# Swapping side chains on a nanobody against an S30EA-like protein

The target is a sigma 54 modulation/S30EA-like ribosomal protein from Sphaerotilaceae, possibly one domain of it. The site spans several strands and a proline-rich loop.

Target sequence: MHIEFESRDPATTLLRDTLQQRLRSALRRLAWWVPHARVRLVDDNGPRGGQDKRCQLQLSPRQGPPVVVTAVADDWRTAFERALARAAQGLRRRHARQQDRPLLTGR

Starting nanobody: EVQLVESGGGLVQPGGSLRLSCAASGFTVDDSIMSWVRQAPGKGLEWVSYILEGGSYINYADSVKGRFTISRDNSKNTLYLQMNSLRAEDTASYYCARQLEDSPNSFVWGQGTLVTVSS

The two are predicted to dock like this:
């Protein structure tokens, strides 16, 4: 699994290896099925405070479209863990079927 | 308003080529996950290809690998599908799709363009 890590905050650079290890561990049984992933961290700088750390996970399985999940939290690790839990669940359901199809949204 | 308009479909002989276009408005193609999806007559939807934001990763269905190429032209805000070595089983309506970030595996679709491959 190749993991692309995107963030402009130097503090998140120190998280890179930890988050990559967490992602590889969480998806270890699916690693052959998911050749590529992207972790994107953004600080929304919300003026109201609270949940301003955003994590997007893009998991790219060998078959079907990518699984994309975004989560927001007070800190980077919580946002990542929320996004990971949702993305991993969706990916496991798709892998169990092995013939997932894209959802069609209305016009 | 987000719109996707496909074009470039038509009748072609086996072994031929077509280039499909998807003109986008209301959003930036390069900032989006974009896909091509097809539906053969009387069949379900089949995912064909996708390209991640900025072109960082591209993937294809096994049935089209080596024959089809997805690309973008950011100056025209347009997505393309170059289809080479076409086969009868490639006959389908081809849809351009934008993947939505806030909904798992949800898409906004165009109206489609018909590709017919027959001798």

Every structure and effect described here was computed by a predictive model, and none was measured. Residues are numbered sequentially along each chain, without an antibody numbering scheme, and belong to the binder unless marked as the target's. Each design was made from, and compared with, the best so far, called the template.

## Design 1

The swaps were Y to L at position 50, L to I at 52 and E to T at 101. In CDR2, Y50 had rested against target S60 and G64 to P66, and L52 against target P66. In CDR3, E101 had hydrogen-bonded to target Q56.

Judged against the template, the swaps conferred greatly diminished predicted binding. No reliable pose emerged. Losing a flat ring against the prolines may have mattered.

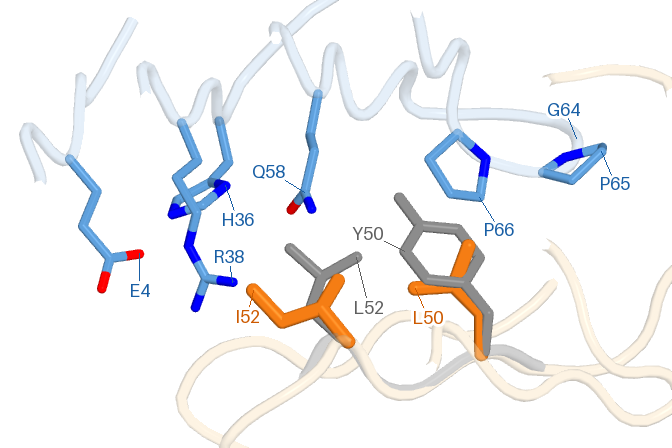
Y to L at 50 and L to I at 52, overlaid on the template's pose near target G64 to P66, with old side chains gray, new ones orange and target residues blue. Throughout, dashed lines are the polar contacts of just the one model drawn; a bond that most other predictions lack is treated as absent in the text.

## Design 2

This design changed S to K at position 56, N to A at 105 and F to L at 107. S56 had hydrogen-bonded to target E4 and R38, N105 had grazed target R94, and F107 had leaned on target P65.

The variant was a far worse predicted binder than the template and could not be placed confidently. Lysine may have been repelled by target R38.

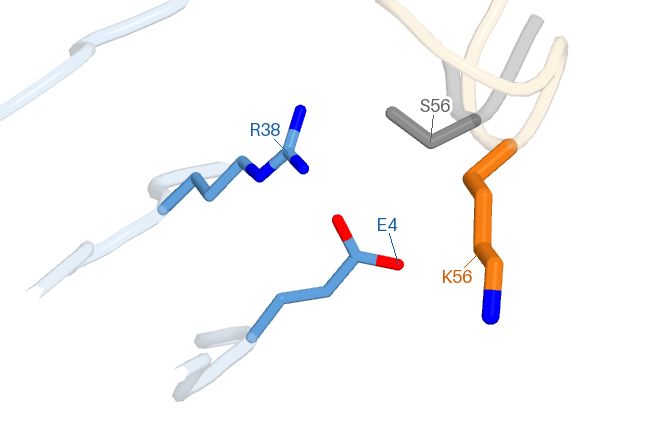
S to K at 56, with target E4 and R38.

## Design 3

Here L went to H at position 52, Y to F at 57 and P to G at 104. L52 had touched target P66, Y57 had lain against target H36 and S60, and P104 had brushed target V68.

The computed outcome was strongly negative for binding, leaving no dependable pose. Glycine could have loosened CDR3, though either CDR2 swap might equally have been responsible.

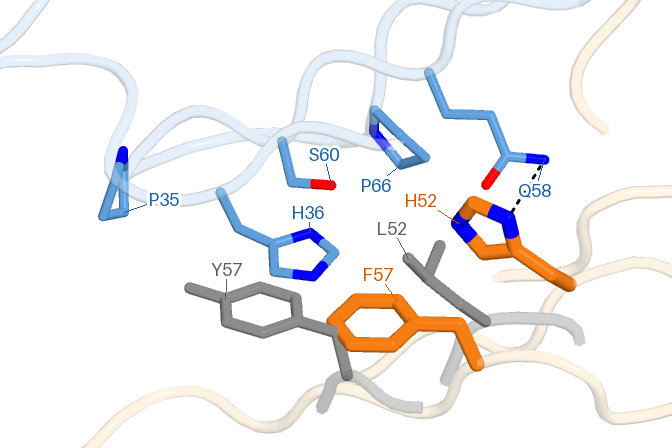
L to H at 52 and Y to F at 57, with target H36, S60 and P66.

## Design 4

The swaps were Y to M at position 50, Q to V at 99 and P to W at 104. Y50 had covered the target's proline loop, Q99 had touched target P66 and hydrogen-bonded to its backbone, and P104 had skimmed target V68.

In prediction, the mutant looked like a large step backward, and its placement was uncertain. Flexible methionine may have replaced the ring poorly, or tryptophan may have been too bulky.

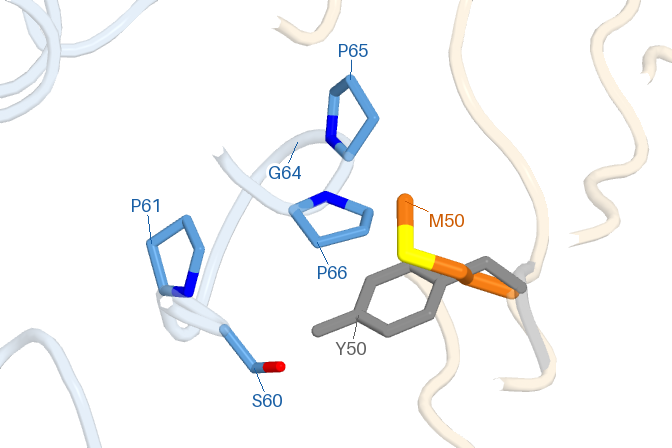
Y to M at 50, overlaid on the template's pose near target S60, P65 and P66.

## Design 5

Three CDR2 residues changed: Y to H at position 50, S to H at 56 and Y to N at 57. Y50 had met the target's proline loop, S56 target E4 and R38, and Y57 target H36 and S60.

The variant was predicted to be sharply affinity-lowering. No trustworthy complex formed, perhaps because smaller polar residues could not supply the tyrosines' broad packing surfaces.

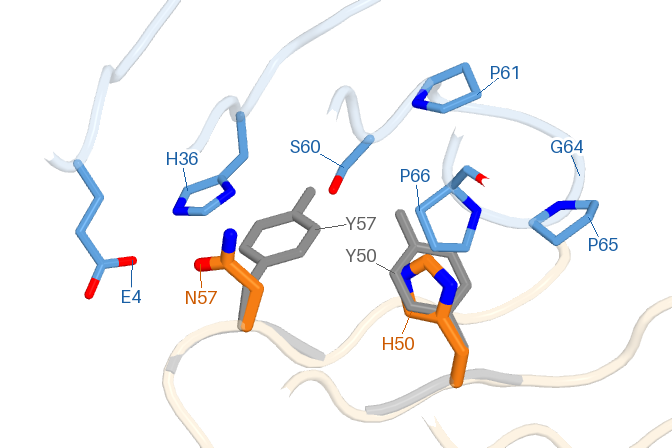
Y to H at 50 and Y to N at 57, overlaid on the template's pose near target H36, S60 and P65.

## Design 6

In CDR3, E became L at position 101, N became M at 105 and V became L at 108. E101 had bonded to target Q56, N105 had just reached target R94, and V108 had made no lasting contact.

With these swaps, modelled association deteriorated severely and the pose became unreliable. Leucine's inability to hydrogen-bond at 101 was a plausible cause.

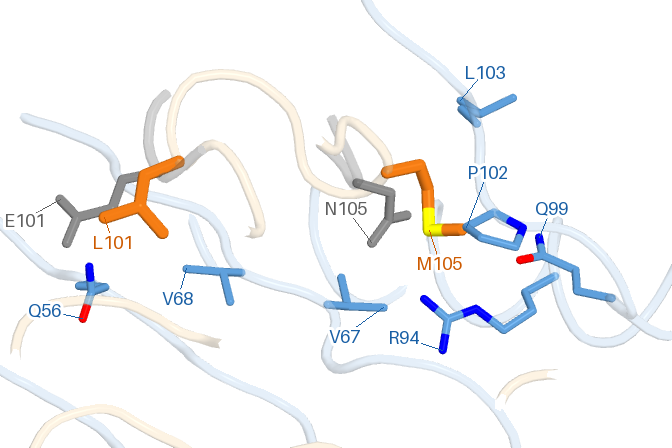
E to L at 101 and N to M at 105, with target Q56, V68 and R94.

## Design 7

The swaps were L to F at position 52, E to D at 101 and F to G at 107. The old residues had contacted target P66, Q56 and P65, respectively.

Against the template, the swaps conferred much weaker predicted binding, without a credible pose. Aspartate kept the charge but shortened the reach, and glycine removed a whole ring. Either could have hurt.

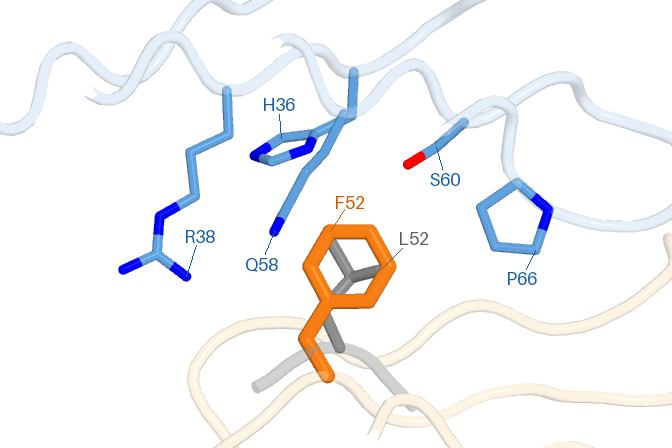
L to F at 52, with target R38, Q58 and P66.

## Design 8

This design changed E to M at position 53, Y to T at 57 and N to R at 105. E53 had formed salt bridges with target R38 and R40, and hydrogen bonds with target R38 and Q58. Y57 had rested on target H36 and S60, while N105 had grazed target R94.

The variant was expected to be a far worse binder, and its position was unresolved. Methionine probably suited the polar patch poorly, and threonine offered little packing surface.

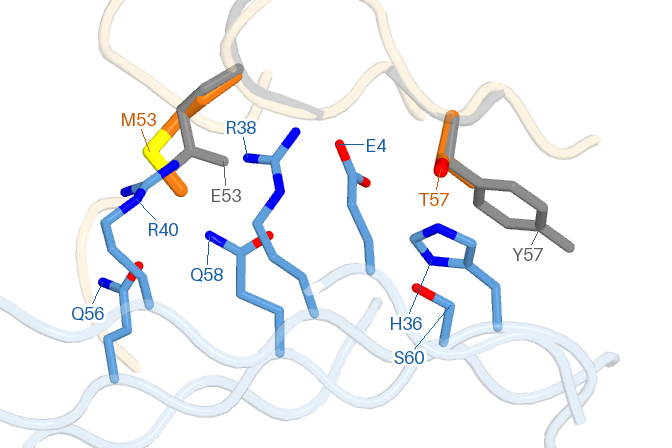
E to M at 53 and Y to T at 57, overlaid on the template's pose near target H36, R38 and R40.

## Design 9

Here Y went to F at position 50, L to G at 100 and F to W at 107. Y50 had covered target S60 and G64 to P66, L100 had lacked a stable contact, and F107 had touched target P65.

The computed outcome was positive for binding, and this design became the template. F50 still met target S60, P65 and P66, and W107 kept target P65. G100 brushed target V68, and the backbone of D62 gained a hydrogen bond to target Q63. Aromatic faces stack well on prolines, and glycine may have let CDR3 settle closer, but no swap could be credited alone.

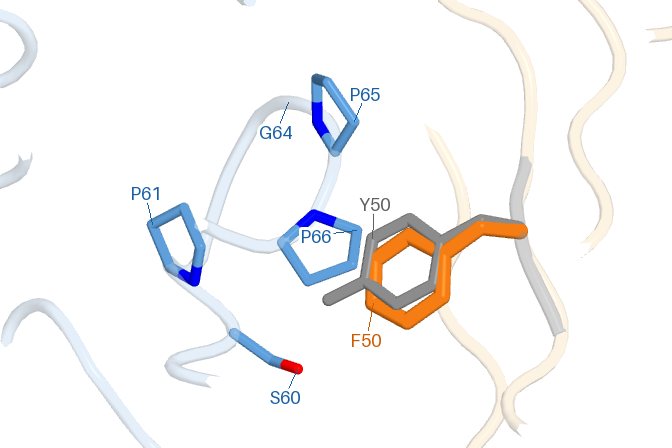
Y to F at 50, with target S60, P65 and P66.

## Design 10

The swaps were Y to Q at position 57, N to T at 59 and E to V at 101. Y57 had lain against target H36 and S60, and N59 had bonded to the backbone of target P61 and R62. In this template, E101 had touched target V68 and V69 and hydrogen-bonded to target T70.

The mutant looked like a major step backward in prediction, with no convincing pose. Short, branched side chains probably could not reproduce those hydrogen bonds.

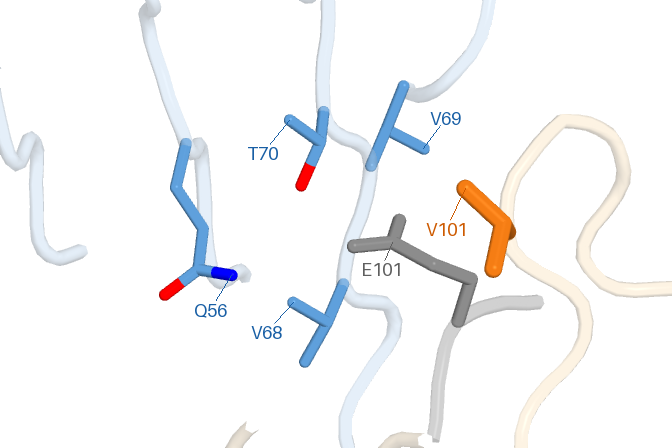
E to V at 101, with target V68, V69 and T70.

## Design 11

This design changed I to L at position 33, F to W at 50 and Y to F at 57. I33, in CDR1, had touched target Q58 and P66. F50 had covered target S60 and the prolines, and Y57 had met target H36 and S60.

The variant was predicted to be strongly affinity-lowering. These conservative swaps left no secure pose, suggesting that exact shape mattered as well as chemical class.

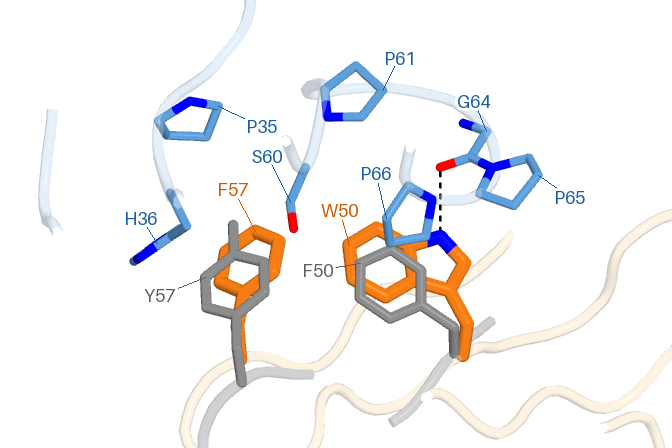
F to W at 50 and Y to F at 57, with target H36, P65 and P66.

## Design 12

Here E went to Q at position 53, S to D at 56 and D to P at 102. E53 had paired with target R38 and R40, S56 had bonded to target E4, and D102 had shared a backbone hydrogen bond with target V68.

With these swaps, modelled association deteriorated. Q53 kept hydrogen bonds to target R38 and Q58 but lost the salt bridges. D56 paired with target R38 yet sat near the like charge of target E4. P102, lacking an amide hydrogen, merely rested on target V68. The repulsion and lost bonds may together have outweighed the new pairing.

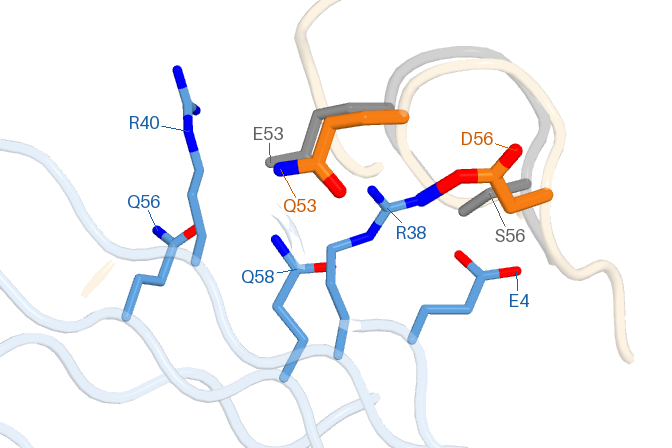
E to Q at 53 and S to D at 56, with target E4, R38 and R40.

## Design 13

The swaps were F to Y at position 50, E to L at 101 and S to I at 103. F50 had covered target S60 and the prolines, E101 had engaged target V68 to T70, and S103 had made no persistent contact.

Judged against the template, the swaps conferred diminished predicted binding. Y50 added contact with target G64 and a bond to the backbone of target P61. L101 touched only target V68, and I103 found no partner. The backbones of E53 and D62 lost their bonds to target R38 and Q63, respectively. The losses apparently exceeded what tyrosine added.

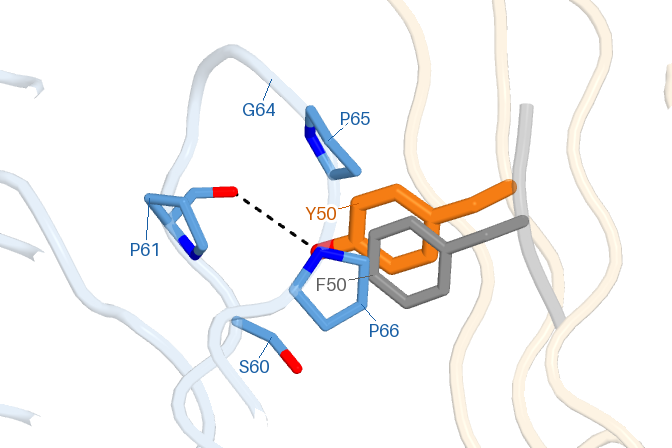
F to Y at 50, with target P61, G64 and P65.

## Design 14

This design changed F to Y at position 50, E to P at 53 and D to G at 102. F50 had faced the target's proline loop, E53 had engaged target R38, R40 and Q58, and D102 had bonded to the backbone of target V68.

The variant was a much worse predicted binder and lacked a reliable pose. Earlier designs had docked with Y50, so suspicion fell more on proline distorting CDR2 or glycine loosening CDR3.

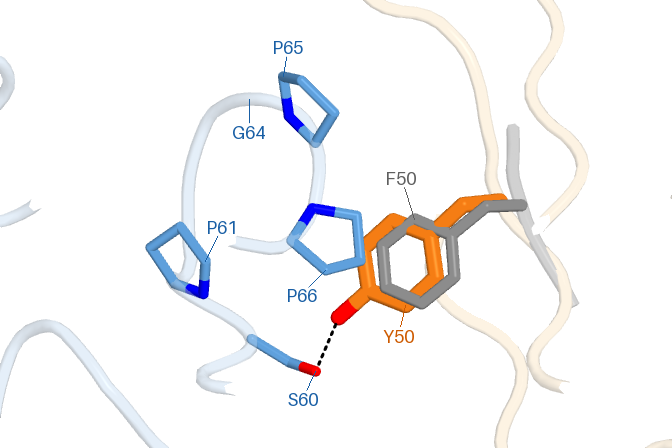
F to Y at 50, with target S60, P65 and P66.

## Design 15

Here F went to L at position 50, E to L at 53 and Q to M at 99. F50 had lain on the target's prolines, E53 had paired with target R38 and R40, and Q99 had bonded to the backbone of target P66.

The computed outcome was heavily negative for binding, and no clear complex emerged. Removing the ring and putting a nonpolar group beside the arginines were both likely costs.

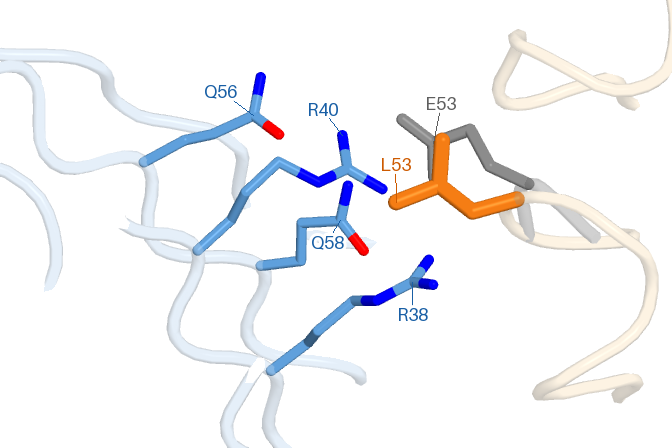
E to L at 53, overlaid on the template's pose near target R38, R40 and Q58.

## Design 16

The swaps were E to S at position 53, D to N at 102 and S to F at 103. E53 had engaged target R38, R40 and Q58, D102 had bonded to target V68, and S103 had had no regular partner.

In prediction, the mutant looked like an improvement, and it became the template. S53 hydrogen-bonded to target R38 through both backbone and side chain, and L52 gained contact with that arginine. N102 held no stable contact, while F103 grazed target G106 and R107. The salt bridges at 53 were thus dispensable here. Serine may have allowed a closer fit, though the contacts did not clearly explain the gain.

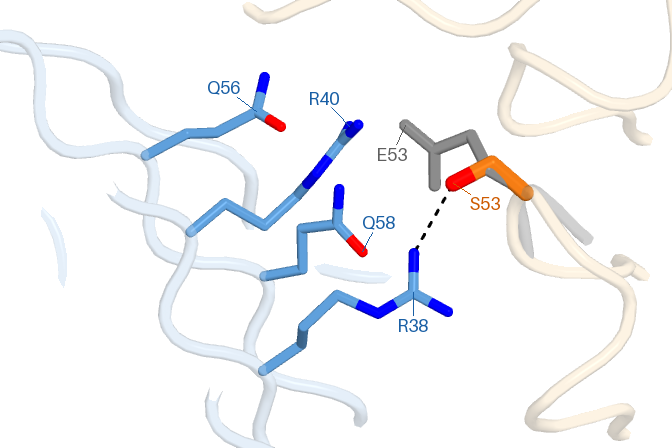
E to S at 53, with target R38, R40 and Q58.

## Design 17

This design changed I to V at position 33, I to T at 58 and Q to V at 99. I33 had touched target Q58 and P66, I58 had made no lasting contact, and Q99 had bonded to the backbone of target P66.

The variant was predicted to be affinity-enhancing and became the template. Both valines met target P66 and V68, with V33 retaining target Q58, while T58 stayed unengaged. D31 gained a salt bridge to target R40, and L52 and the S53 backbone reached target Q58. W47 and D62 lost target Q63. Compact nonpolar side chains plausibly fitted this hydrophobic patch better, which suggested that V99 alone had not spoiled design 4.

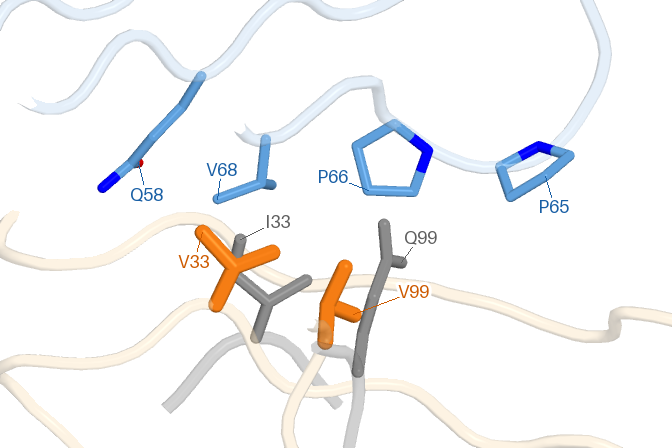
I to V at 33 and Q to V at 99, with target Q58, P66 and V68.

## Design 18

Here S went to E at position 53, E to L at 101 and N to S at 102. S53 had bonded to target R38 and Q58. E101 had touched target V69 and formed a salt bridge with target R86, and N102 had brushed target R107.

With these swaps, modelled association deteriorated greatly, leaving the pose in doubt. Leucine could not pair with arginine, and glutamate at 53, acceptable earlier, may no longer have fitted.

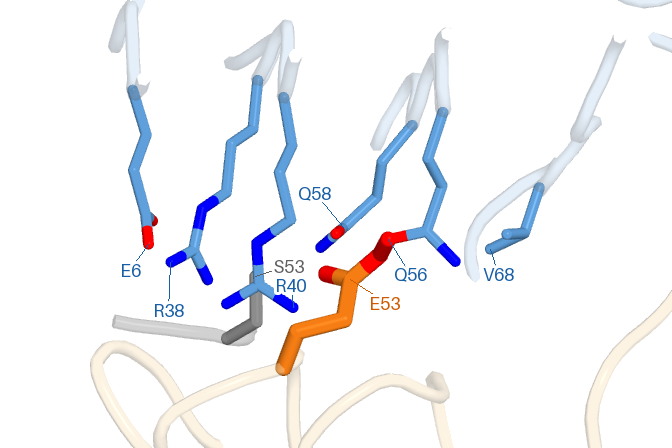
S to E at 53, with target R38, R40 and Q58.

## Design 19

The swaps were S to T at position 53, G to D at 54 and Y to K at 57. S53 had bonded to target R38 and Q58, G54 had skimmed target R38, and Y57 had rested on target H36 and S60.

Judged against the template, the swaps conferred greatly diminished predicted binding. The pose shifted. T53 bonded to target E6 and Q58, D54 paired with target R38 but approached the like charge of target E4, and K57 kept only target H36. E101 gained a backbone bond to target V68, but V33, F50 and N59 lost target P66, P65 and P61, respectively. The new bonds apparently could not offset a weaker hold on the loop.

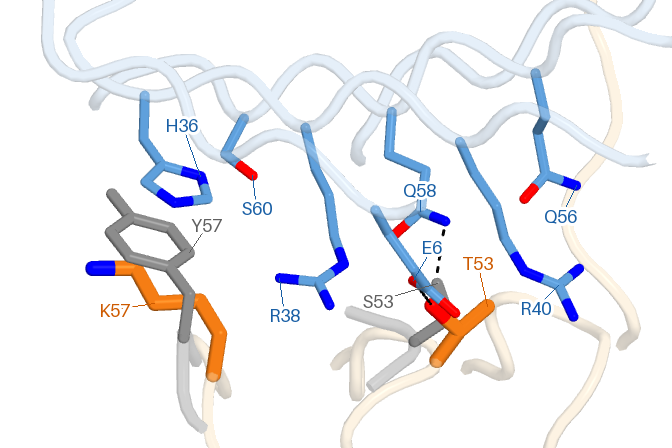
S to T at 53 and Y to K at 57, with target E6, H36, R38 and Q58.

## What the target asks of a binder

Design 17 was the best overall, carrying the swaps of designs 9, 16 and 17. Its predicted binding was far better than that of the starting nanobody, and its interface was modelled with confidence.

Final sequence: EVQLVESGGGLVQPGGSLRLSCAASGFTVDDSVMSWVRQAPGKGLEWVSFILSGGSYTNYADSVKGRFTISRDNSKNTLYLQMNSLRAEDTASYYCARVGENFPNSWVWGQGTLVTVSS

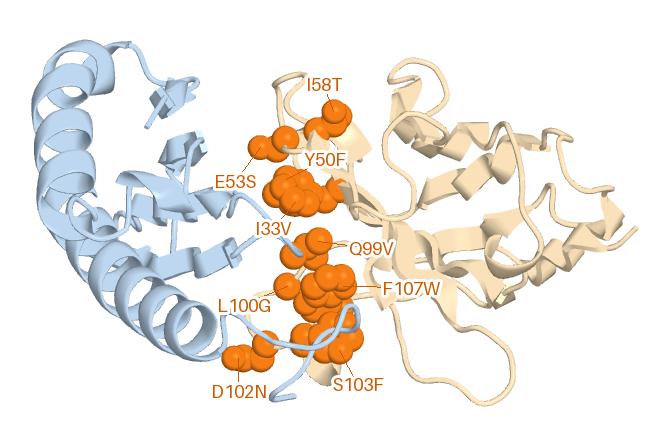
The final complex, with the target pale blue, the binder pale orange and side chains that differ from the start as orange spheres.

Because swaps always came in groups, preferences at single positions remain inferences. The predictions favored aromatic rings against the target's proline loop, from F50 and framework W47, with compact V33 and V99 on target P66 and V68. They favored keeping L52 against target Q58, Y57 against target H36 and S60, and N59 bonded to the loop's backbone. A large aromatic persisted at 107, and F103 met target L104 and R107.

On the polar side, they favored a small hydrogen-bonding serine at 53, beside target R38 and Q58. Acidic residues suited positions 31, facing target R8 and R40, and 101, facing target R86.

The predictions disfavored designs with anything but phenylalanine or tyrosine at 50, a nonpolar residue at 53, an added acid near target E4, or any tested replacement of L52, Y57 or E101.